Target, small ribosomal subunit protein bS20 from Chrysiogenaceae: MAHTSSARKRIRQSQKKHARNSYVKTTLRTFNKKFNKAVEAGDKEQVQTLFRQCQKKFSQAAAKGVIHKNTASRKVSRLAQAAKKVLVES

Starting nanobody, numbered sequentially along the chain: EVQLQASGGGLVQPGGSLRLSCAASGITISEVTMSWYRQAPGKQREVVATIFTYGLIDYQDSVEGRFTISRDMAKNTVYLQMNSLKPEDTAVYFCNALDFTGRFVEYWGQGTQVTVSS

Folding the sequences together gives this model.
């Protein structure tokens, strides 16, 4: 029933999309890790810079459908609370 | 000088609606994290809704589905549309801005009272 040419095209497109999503997710983890290190060090300037970059990266990932927007929102909210503790409560 | 002017509070019956407004000056709302907080008598101030600079939105569980935060960039104003209001929503509501540009600074507006009673 299914045509093999259409099936092969669908598999190729799915593999490409999966690789792109994986790259984006790895990038998000890298930025999150850098942010956490800056928080642990009390490096206010880096915390400000990295939080702004994280907001952008998570928002872009949600817009591309790589992560669910509710997941992105909750993650950014947690990062914001951590940033606030360093920047306001220091 | 940064100012956040919150308005739109009032007395409303359960199930009613109110729209709060927070007019900002001295900052650009698209460049800061904007939040609504509330404080009920005898309780700690709690975050209700937050809109981040790139448009992600987070709600407190108890208001999700009933409250909607939004921004009007042309008016530099943040809104909180409150629907299906309940007596437990009675509180003073505060607008908050968290600015990550330049020096890190947190700004608070004056509160606006919301009272939901039968």
């Amino acid at each position: 029933m299914a045509h093999t040419s259409s099936a092969r095209k669908r598999i190729r497109q799915s593999q490409k999309k999966h690789a792109r999503n994986s790259y984006v997710k790895t990038t998000l983890r890298t930025f999150n890790k850098k942010f956490n290190k800056a928080v642990e060090a009390g490096d206010k300037e880096q915390v400000q810079t990295l939080f702004r970059q994280c907001q952008k990266k998570f928002s872009q990932a949600a817009a591309k459908g790589v992560i669910h927007k509710n997941t992105a929102s909750r993650k950014v909210s947690r990062l914001a609370q951590a940033a606030k503790k360093v920047l306001v409560e220091s | 000088e940064v100012q956040l002017q919150a308005s739109g509070g009032g007395l409303v019956q359960p199930g009613g609606s109110l729209r709060l407004s927070c007019a900002a000056s001295g900052i650009t709302i698209s460049e800061v994290t904007m939040s609504w907080y509330r404080q009920a008598p005898g309780k700690q101030r709690e975050v209700v809704a937050t809109i981040f600079t790139y448009g992600l939105i987070d709600y407190q569980d108890s208001v999700e589905g009933r409250f909607t935060i939004s921004r009007d960039m042309a008016k530099n104003t943040v809104y909180l549309q409150m629907n299906s209001l309940k007596p437990e929503d009675t509180a003073v509501y505060f607008c908050n801005a968290l600015d990550f540009t330049g020096r890190f600074v947190e700004y608070w507006g004056q509160g606006t009272q919301v009272t939901v009673s039968s």

All structures and changes in binding reported here were predicted, not measured.

## Candidate 1: Leu56→Val

When Leu56→Val was introduced into the starting design, which served as the first reference, predicted binding was greatly weakened. Leu56, in the binder's CDR2 loop, had packed against target residues Ser59, Ala72, Ser73 and Val76. The variant could not be placed on the target with confidence. Valine is shorter and branches closer to the backbone, so it may have failed to fill this patch of small side chains.

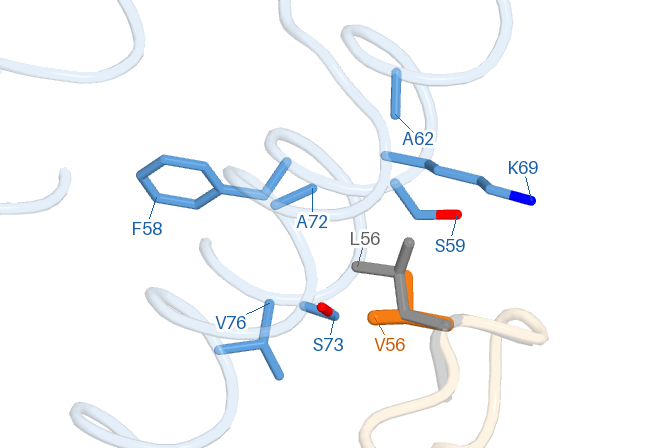
Leu56→Val near target Ser59, Ala72, Ser73 and Val76, with the old side chain in gray, the new one in orange and target residues in blue. The close-ups each come from a single predicted structure, whose polar contacts are dashed; the text follows the consensus of the predictions, so the two can differ.

## Candidate 2: Glu106→Gln

Glu106→Gln was judged a loss for predicted binding. In CDR3, Glu106 had formed a salt bridge with target Lys84, which glutamine reduced to a hydrogen bond. Binder Tyr54 also lost its packing against target Ser59. The two side chains have nearly the same shape, so the missing negative charge was the likely cause.

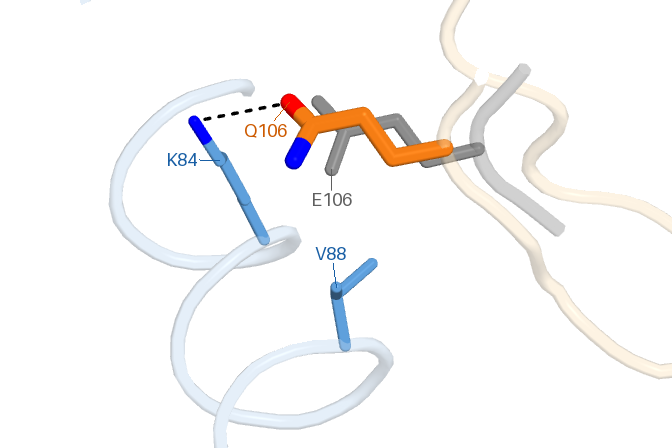
Glu106→Gln with target Lys84 and Val88.

## Candidate 3: Leu98→Trp

The Leu98→Trp variant was predicted to bind about as well as the reference. Leu98, in CDR3, had only grazed target Lys84. Tryptophan packed against target Ala80, and binder Phe104 gained packing against Lys84. There appeared to be room for a large ring, but filling it brought no clear benefit, and leucine was retained.

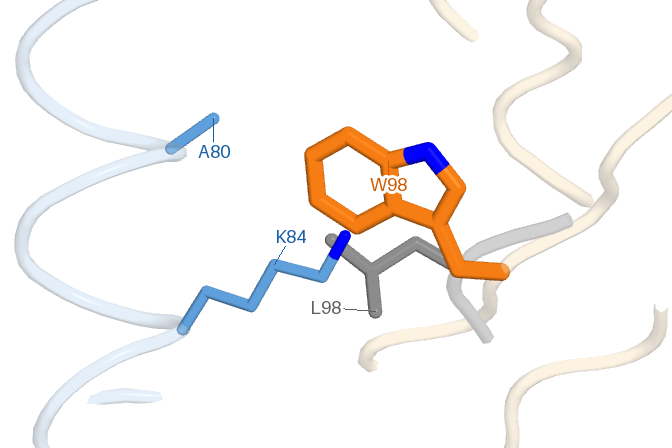
Leu98→Trp with target Ala80 and Lys84.

## Candidate 4: Glu106→Tyr

Introducing Glu106→Tyr weakened predicted binding sharply. The glutamate that paired with target Lys84 was replaced by a bulky, neutral ring, and no reliable binding arrangement emerged. Loss of the charge, compounded by a very different shape, could explain why this change cost more than glutamine had.

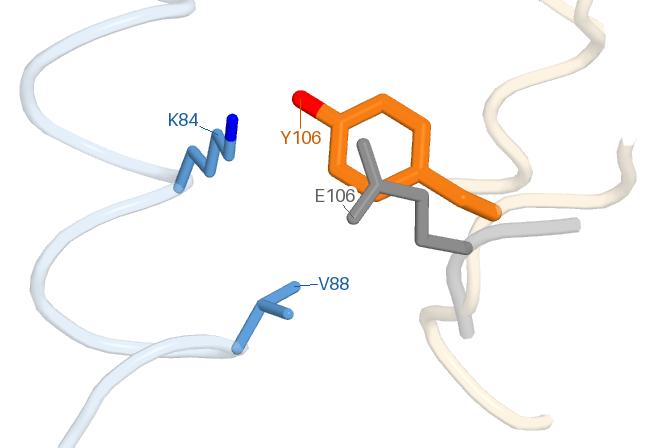
Glu106→Tyr beside target Lys84 and Val88.

## Candidate 5: Gly102→Pro

Gly102→Pro was rated neutral for predicted binding. Gly102, in CDR3, had hydrogen-bonded to target Gln48 through its backbone, and proline preserved that bond. Binder Phe100 gained packing against target Gln48 and Arg52. The loop seemed to tolerate proline's rigidity without profiting from it, and the change was not carried forward.

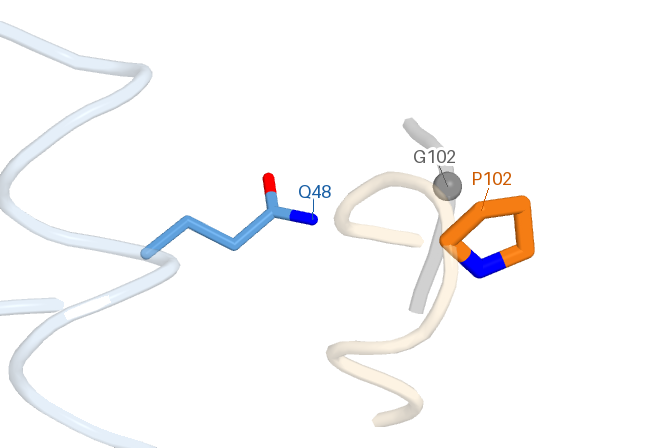
Gly102→Pro with target Gln48.

## Candidate 6: Leu56→Asp

The Leu56→Asp variant was expected to bind far worse than the reference. Leucine's packing against target Ser59, Ala72, Ser73 and Val76 gave way to an uncertain placement of the binder. Aspartate is short and charged, and was probably costly to shield from water against these uncharged residues.

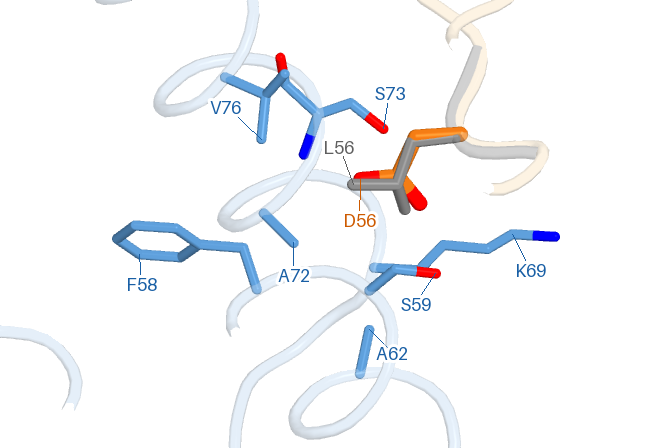
Leu56→Asp, laid onto the reference's pose, near target Ser59, Lys69, Ala72, Ser73 and Val76.

## Candidate 7: Glu106→Met

With Glu106→Met in place, predicted binding fell steeply. Methionine is long and flexible like glutamate, but could offer target Lys84 neither a salt bridge nor a good hydrogen bond, and the complex was not modelled with confidence. Together with the glutamine and tyrosine results, this suggested that the position needed negative charge, with a similarly shaped amide only a partial substitute.

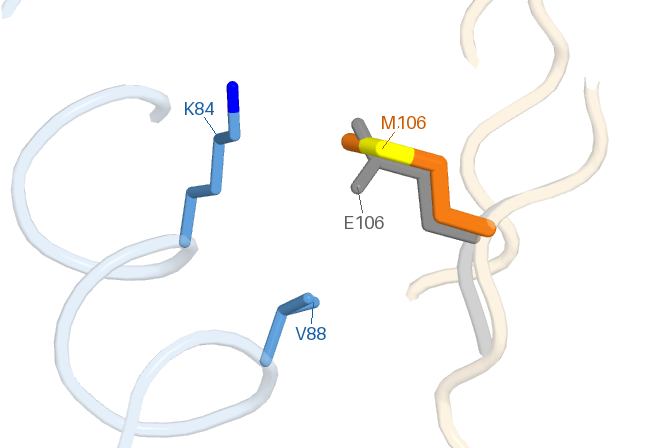
Glu106→Met next to target Lys84 and Val88.

## Candidate 8: Phe52→Met

Phe52→Met counted as a gain for predicted binding. In CDR2, Phe52 had packed against target Gln55, Val76, Ser77 and Ala80. Methionine kept Val76 and Ser77, gave up Gln55 and Ala80, and reached Ser73. Elsewhere, the binder's framework residue Tyr37 gained a hydrogen bond to target Gln81, binder Leu98 packed against target Lys84, and the backbone of binder Phe104 bonded to target Gln48.

A slimmer, flexible hydrophobic side chain may have let the binder settle more closely along the target's helices. This candidate became the reference.

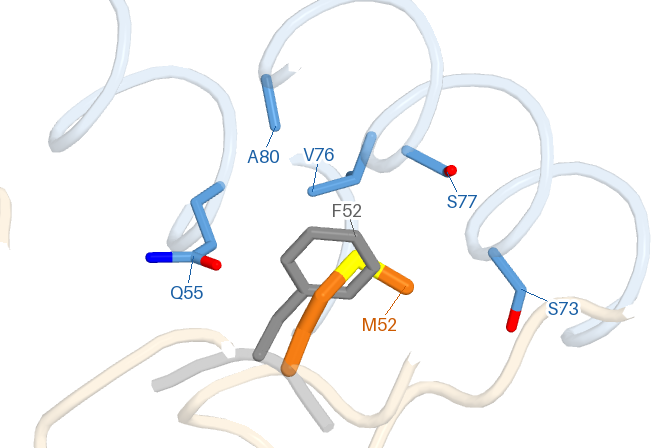
Phe52→Met with target Gln55, Ser73, Val76, Ser77 and Ala80.

## Candidate 9: Leu56→Gln

The Leu56→Gln variant was predicted to bind much more weakly than the new reference. No dependable model of the complex was obtained once leucine was removed from the target patch around Ala72 and Val76. Glutamine has sufficient length but is polar, whereas valine had been nonpolar but short. The site therefore appeared to need both leucine's reach and its hydrophobicity.

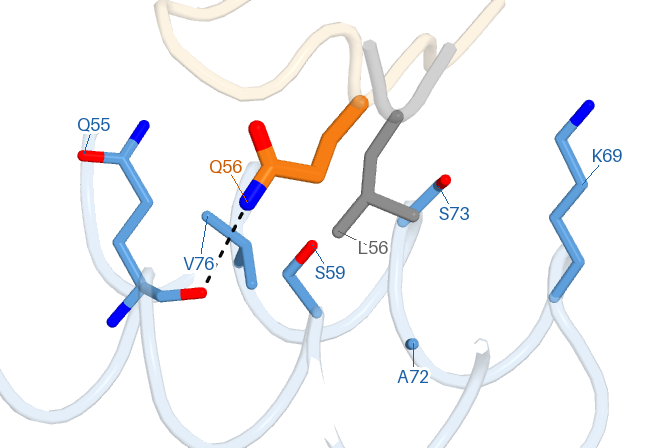
Leu56→Gln near target Ser59, Ala72, Ser73 and Val76.

## Candidate 10: Ile57→Tyr

When Ile57→Tyr was introduced, predicted binding was greatly reduced. The backbone hydrogen bond from this CDR2 position to target Ser73 survived, and binder Leu56 gained packing against target Lys69. However, binder Tyr37 lost its hydrogen bond to target Gln81, while binder Asp58 and Phe104 lost packing against target Ser73 and Lys84, respectively. The larger ring may have shifted the binder, although the contacts at position 57 did not explain the loss.

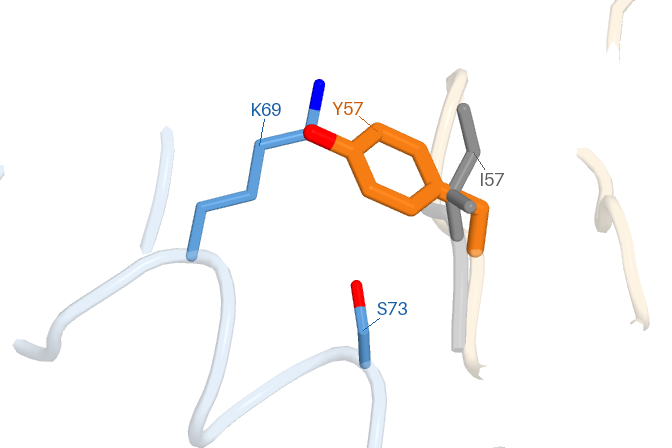
Ile57→Tyr with target Lys69 and Ser73.

## Candidate 11: Thr33→Val

Thr33→Val was judged beneficial for predicted binding. Thr33, in CDR1, had made only marginal contact with target Gln55, whereas valine packed against target Phe51. Binder Met52 gained packing against Gln55, and binder Thr53 gained a backbone hydrogen bond to it. Valine keeps threonine's shape while replacing the hydroxyl with a methyl group, which probably suited the neighbouring aromatic ring. This candidate, which retained Met52, became the reference.

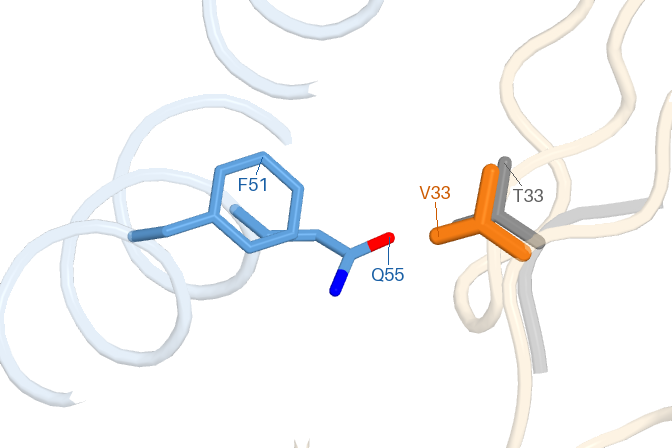
Thr33→Val with target Phe51 and Gln55.

## Candidate 12: Gly102→Phe

The Gly102→Phe variant was expected to bind far less well than the reference. Glycine's backbone hydrogen bond to target Gln48 was lost, leaving phenylalanine only in light contact with that residue. Binder Phe104 lost its own backbone bond to Gln48. The large side chain probably altered the path of CDR3 in a way that proline had not.

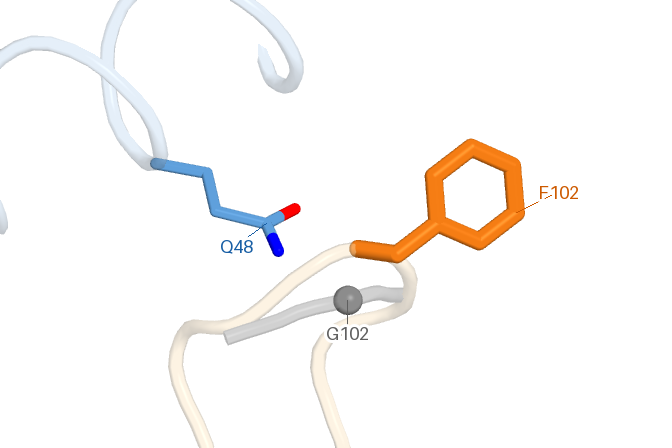
Gly102→Phe beside target Gln48.

## Candidate 13: Met52→Tyr

Introducing Met52→Tyr caused a large drop in predicted binding. Tyrosine kept methionine's packing against target Val76 and Ser77, but not against Gln55 and Ser73. Binder Val33 lost contact with target Phe51, and binder Tyr37 lost hydrogen bonds to target Gln81 and Lys84. A new backbone bond from binder Tyr54 to target Ser59, and packing of binder Leu56 against target Phe58, did not compensate. As with the original phenylalanine, a rigid ring seemed to fit less well than methionine.

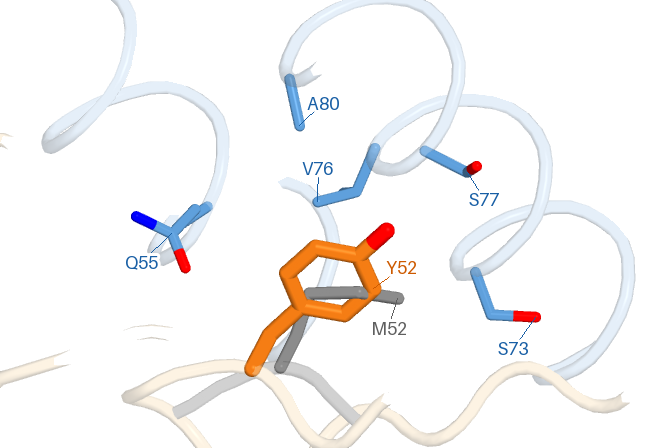
Met52→Tyr with target Gln55, Ser73, Val76, Ser77 and Ala80.

## Candidate 14: Gly102→Asn

Gly102→Asn was rated a major loss for predicted binding. Asparagine scarcely reached target Gln48, and the backbone bonds to it from binder positions 102 and 104 both disappeared, although Phe104 now packed against it. A modest polar side chain had thus failed much as a large aromatic one did. Since proline had kept its bond to Gln48 in the starting design, backbone geometry probably mattered more than side-chain chemistry.

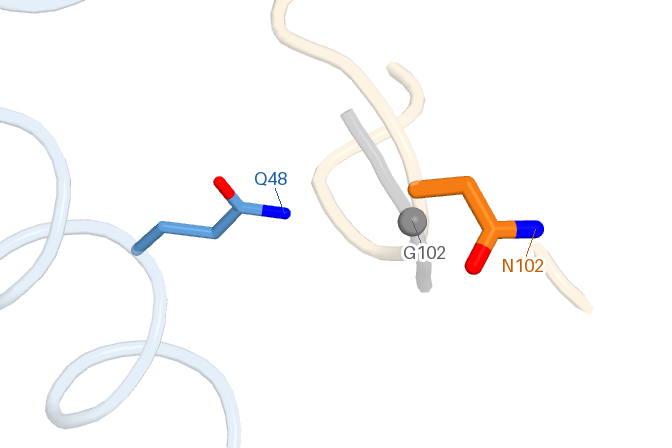
Gly102→Asn next to target Gln48.

## Candidate 15: Phe100→Asp

The Phe100→Asp variant was predicted to bind far worse than the reference. Phe100, in CDR3, had packed against target Gln48, Phe51, Arg52, Ala83 and Leu87, with backbone bonds to Gln48 and Arg52. Aspartate kept those bonds and added a salt bridge to Arg52 and a hydrogen bond to target Gln55, but its packing shrank to Phe51 and Arg52.

Binder Met52 and Leu98 lost packing against target Gln55 and Lys84, respectively. Binder Phe104 exchanged its backbone bond to Gln48 for packing against Gln48 and Ala83. The new polar contacts apparently could not replace a ring seated in a largely hydrophobic site.

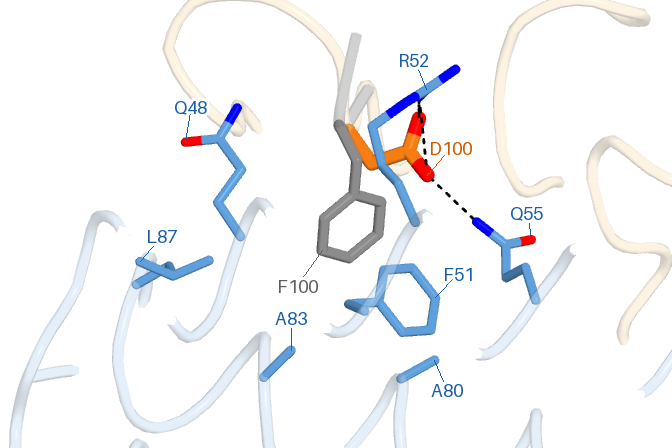
Phe100→Asp among target Gln48, Phe51, Arg52, Gln55, Ala83 and Leu87.

## Candidate 16: Phe100→Trp

When Phe100→Trp was introduced, predicted binding was severely weakened. Of phenylalanine's contacts, tryptophan retained only packing against target Phe51 and the backbone bond to target Arg52. Binder Met52 and Leu98 lost the same packing as with aspartate, and binder Phe104 again packed against target Gln48 instead of bonding to it. Aromatic character alone was insufficient, probably because the larger ring could not fit between target Phe51, Ala83 and Leu87.

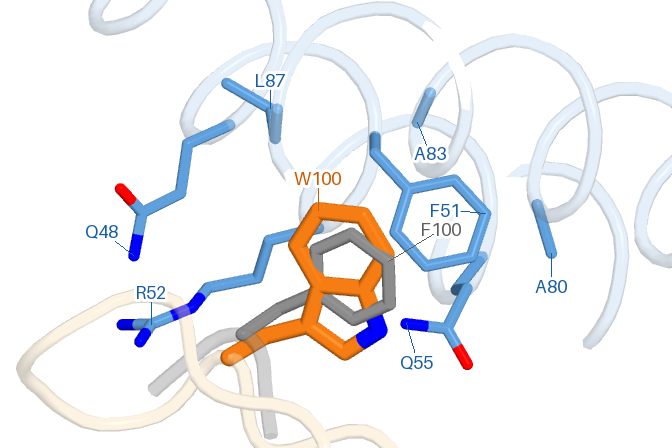
Phe100→Trp among target Gln48, Phe51, Arg52, Ala83 and Leu87.

## Final design and target preferences

The best design was candidate 11, carrying Phe52→Met and Thr33→Val. It was predicted to bind far better than the starting nanobody, and its interface was modelled with moderate confidence.

Final sequence: EVQLQASGGGLVQPGGSLRLSCAASGITISEVVMSWYRQAPGKQREVVATIMTYGLIDYQDSVEGRFTISRDMAKNTVYLQMNSLKPEDTAVYFCNALDFTGRFVEYWGQGTQVTVSS

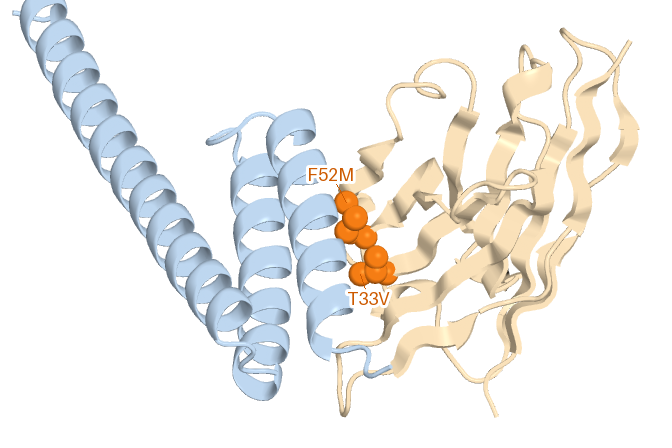
The final complex, with the target in pale blue, the binder in pale orange and the side chains changed from the start, Val33 and Met52, as orange spheres.

The predictions favored closely fitted hydrophobic side chains against this helical surface. On the binder, these were leucine at 56 against target Ala72 and Val76, flexible methionine at 52 against target Val76 and Ser77, valine at 33 against target Phe51, and phenylalanine at 100 among target Phe51, Ala83 and Leu87. They also favored a negative charge at binder position 106 opposite target Lys84, and a CDR3 backbone able to bond to target Gln48, with glycine or possibly proline at 102. Binder Tyr37, Thr53, Tyr54, Asp58 and Phe104 supplied further contacts, but were not varied.

The predictions argued against shorter or polar residues at binder position 56, aromatic rings at 52, tyrosine at 57, neutral residues at 106, phenylalanine or asparagine at 102, and aspartate or tryptophan at 100. Extra bulk at 98 was tolerated but offered no predicted advantage. Although the target is rich in lysine and arginine, the predictions did not favor trading well-fitted hydrophobic packing for an acidic side chain.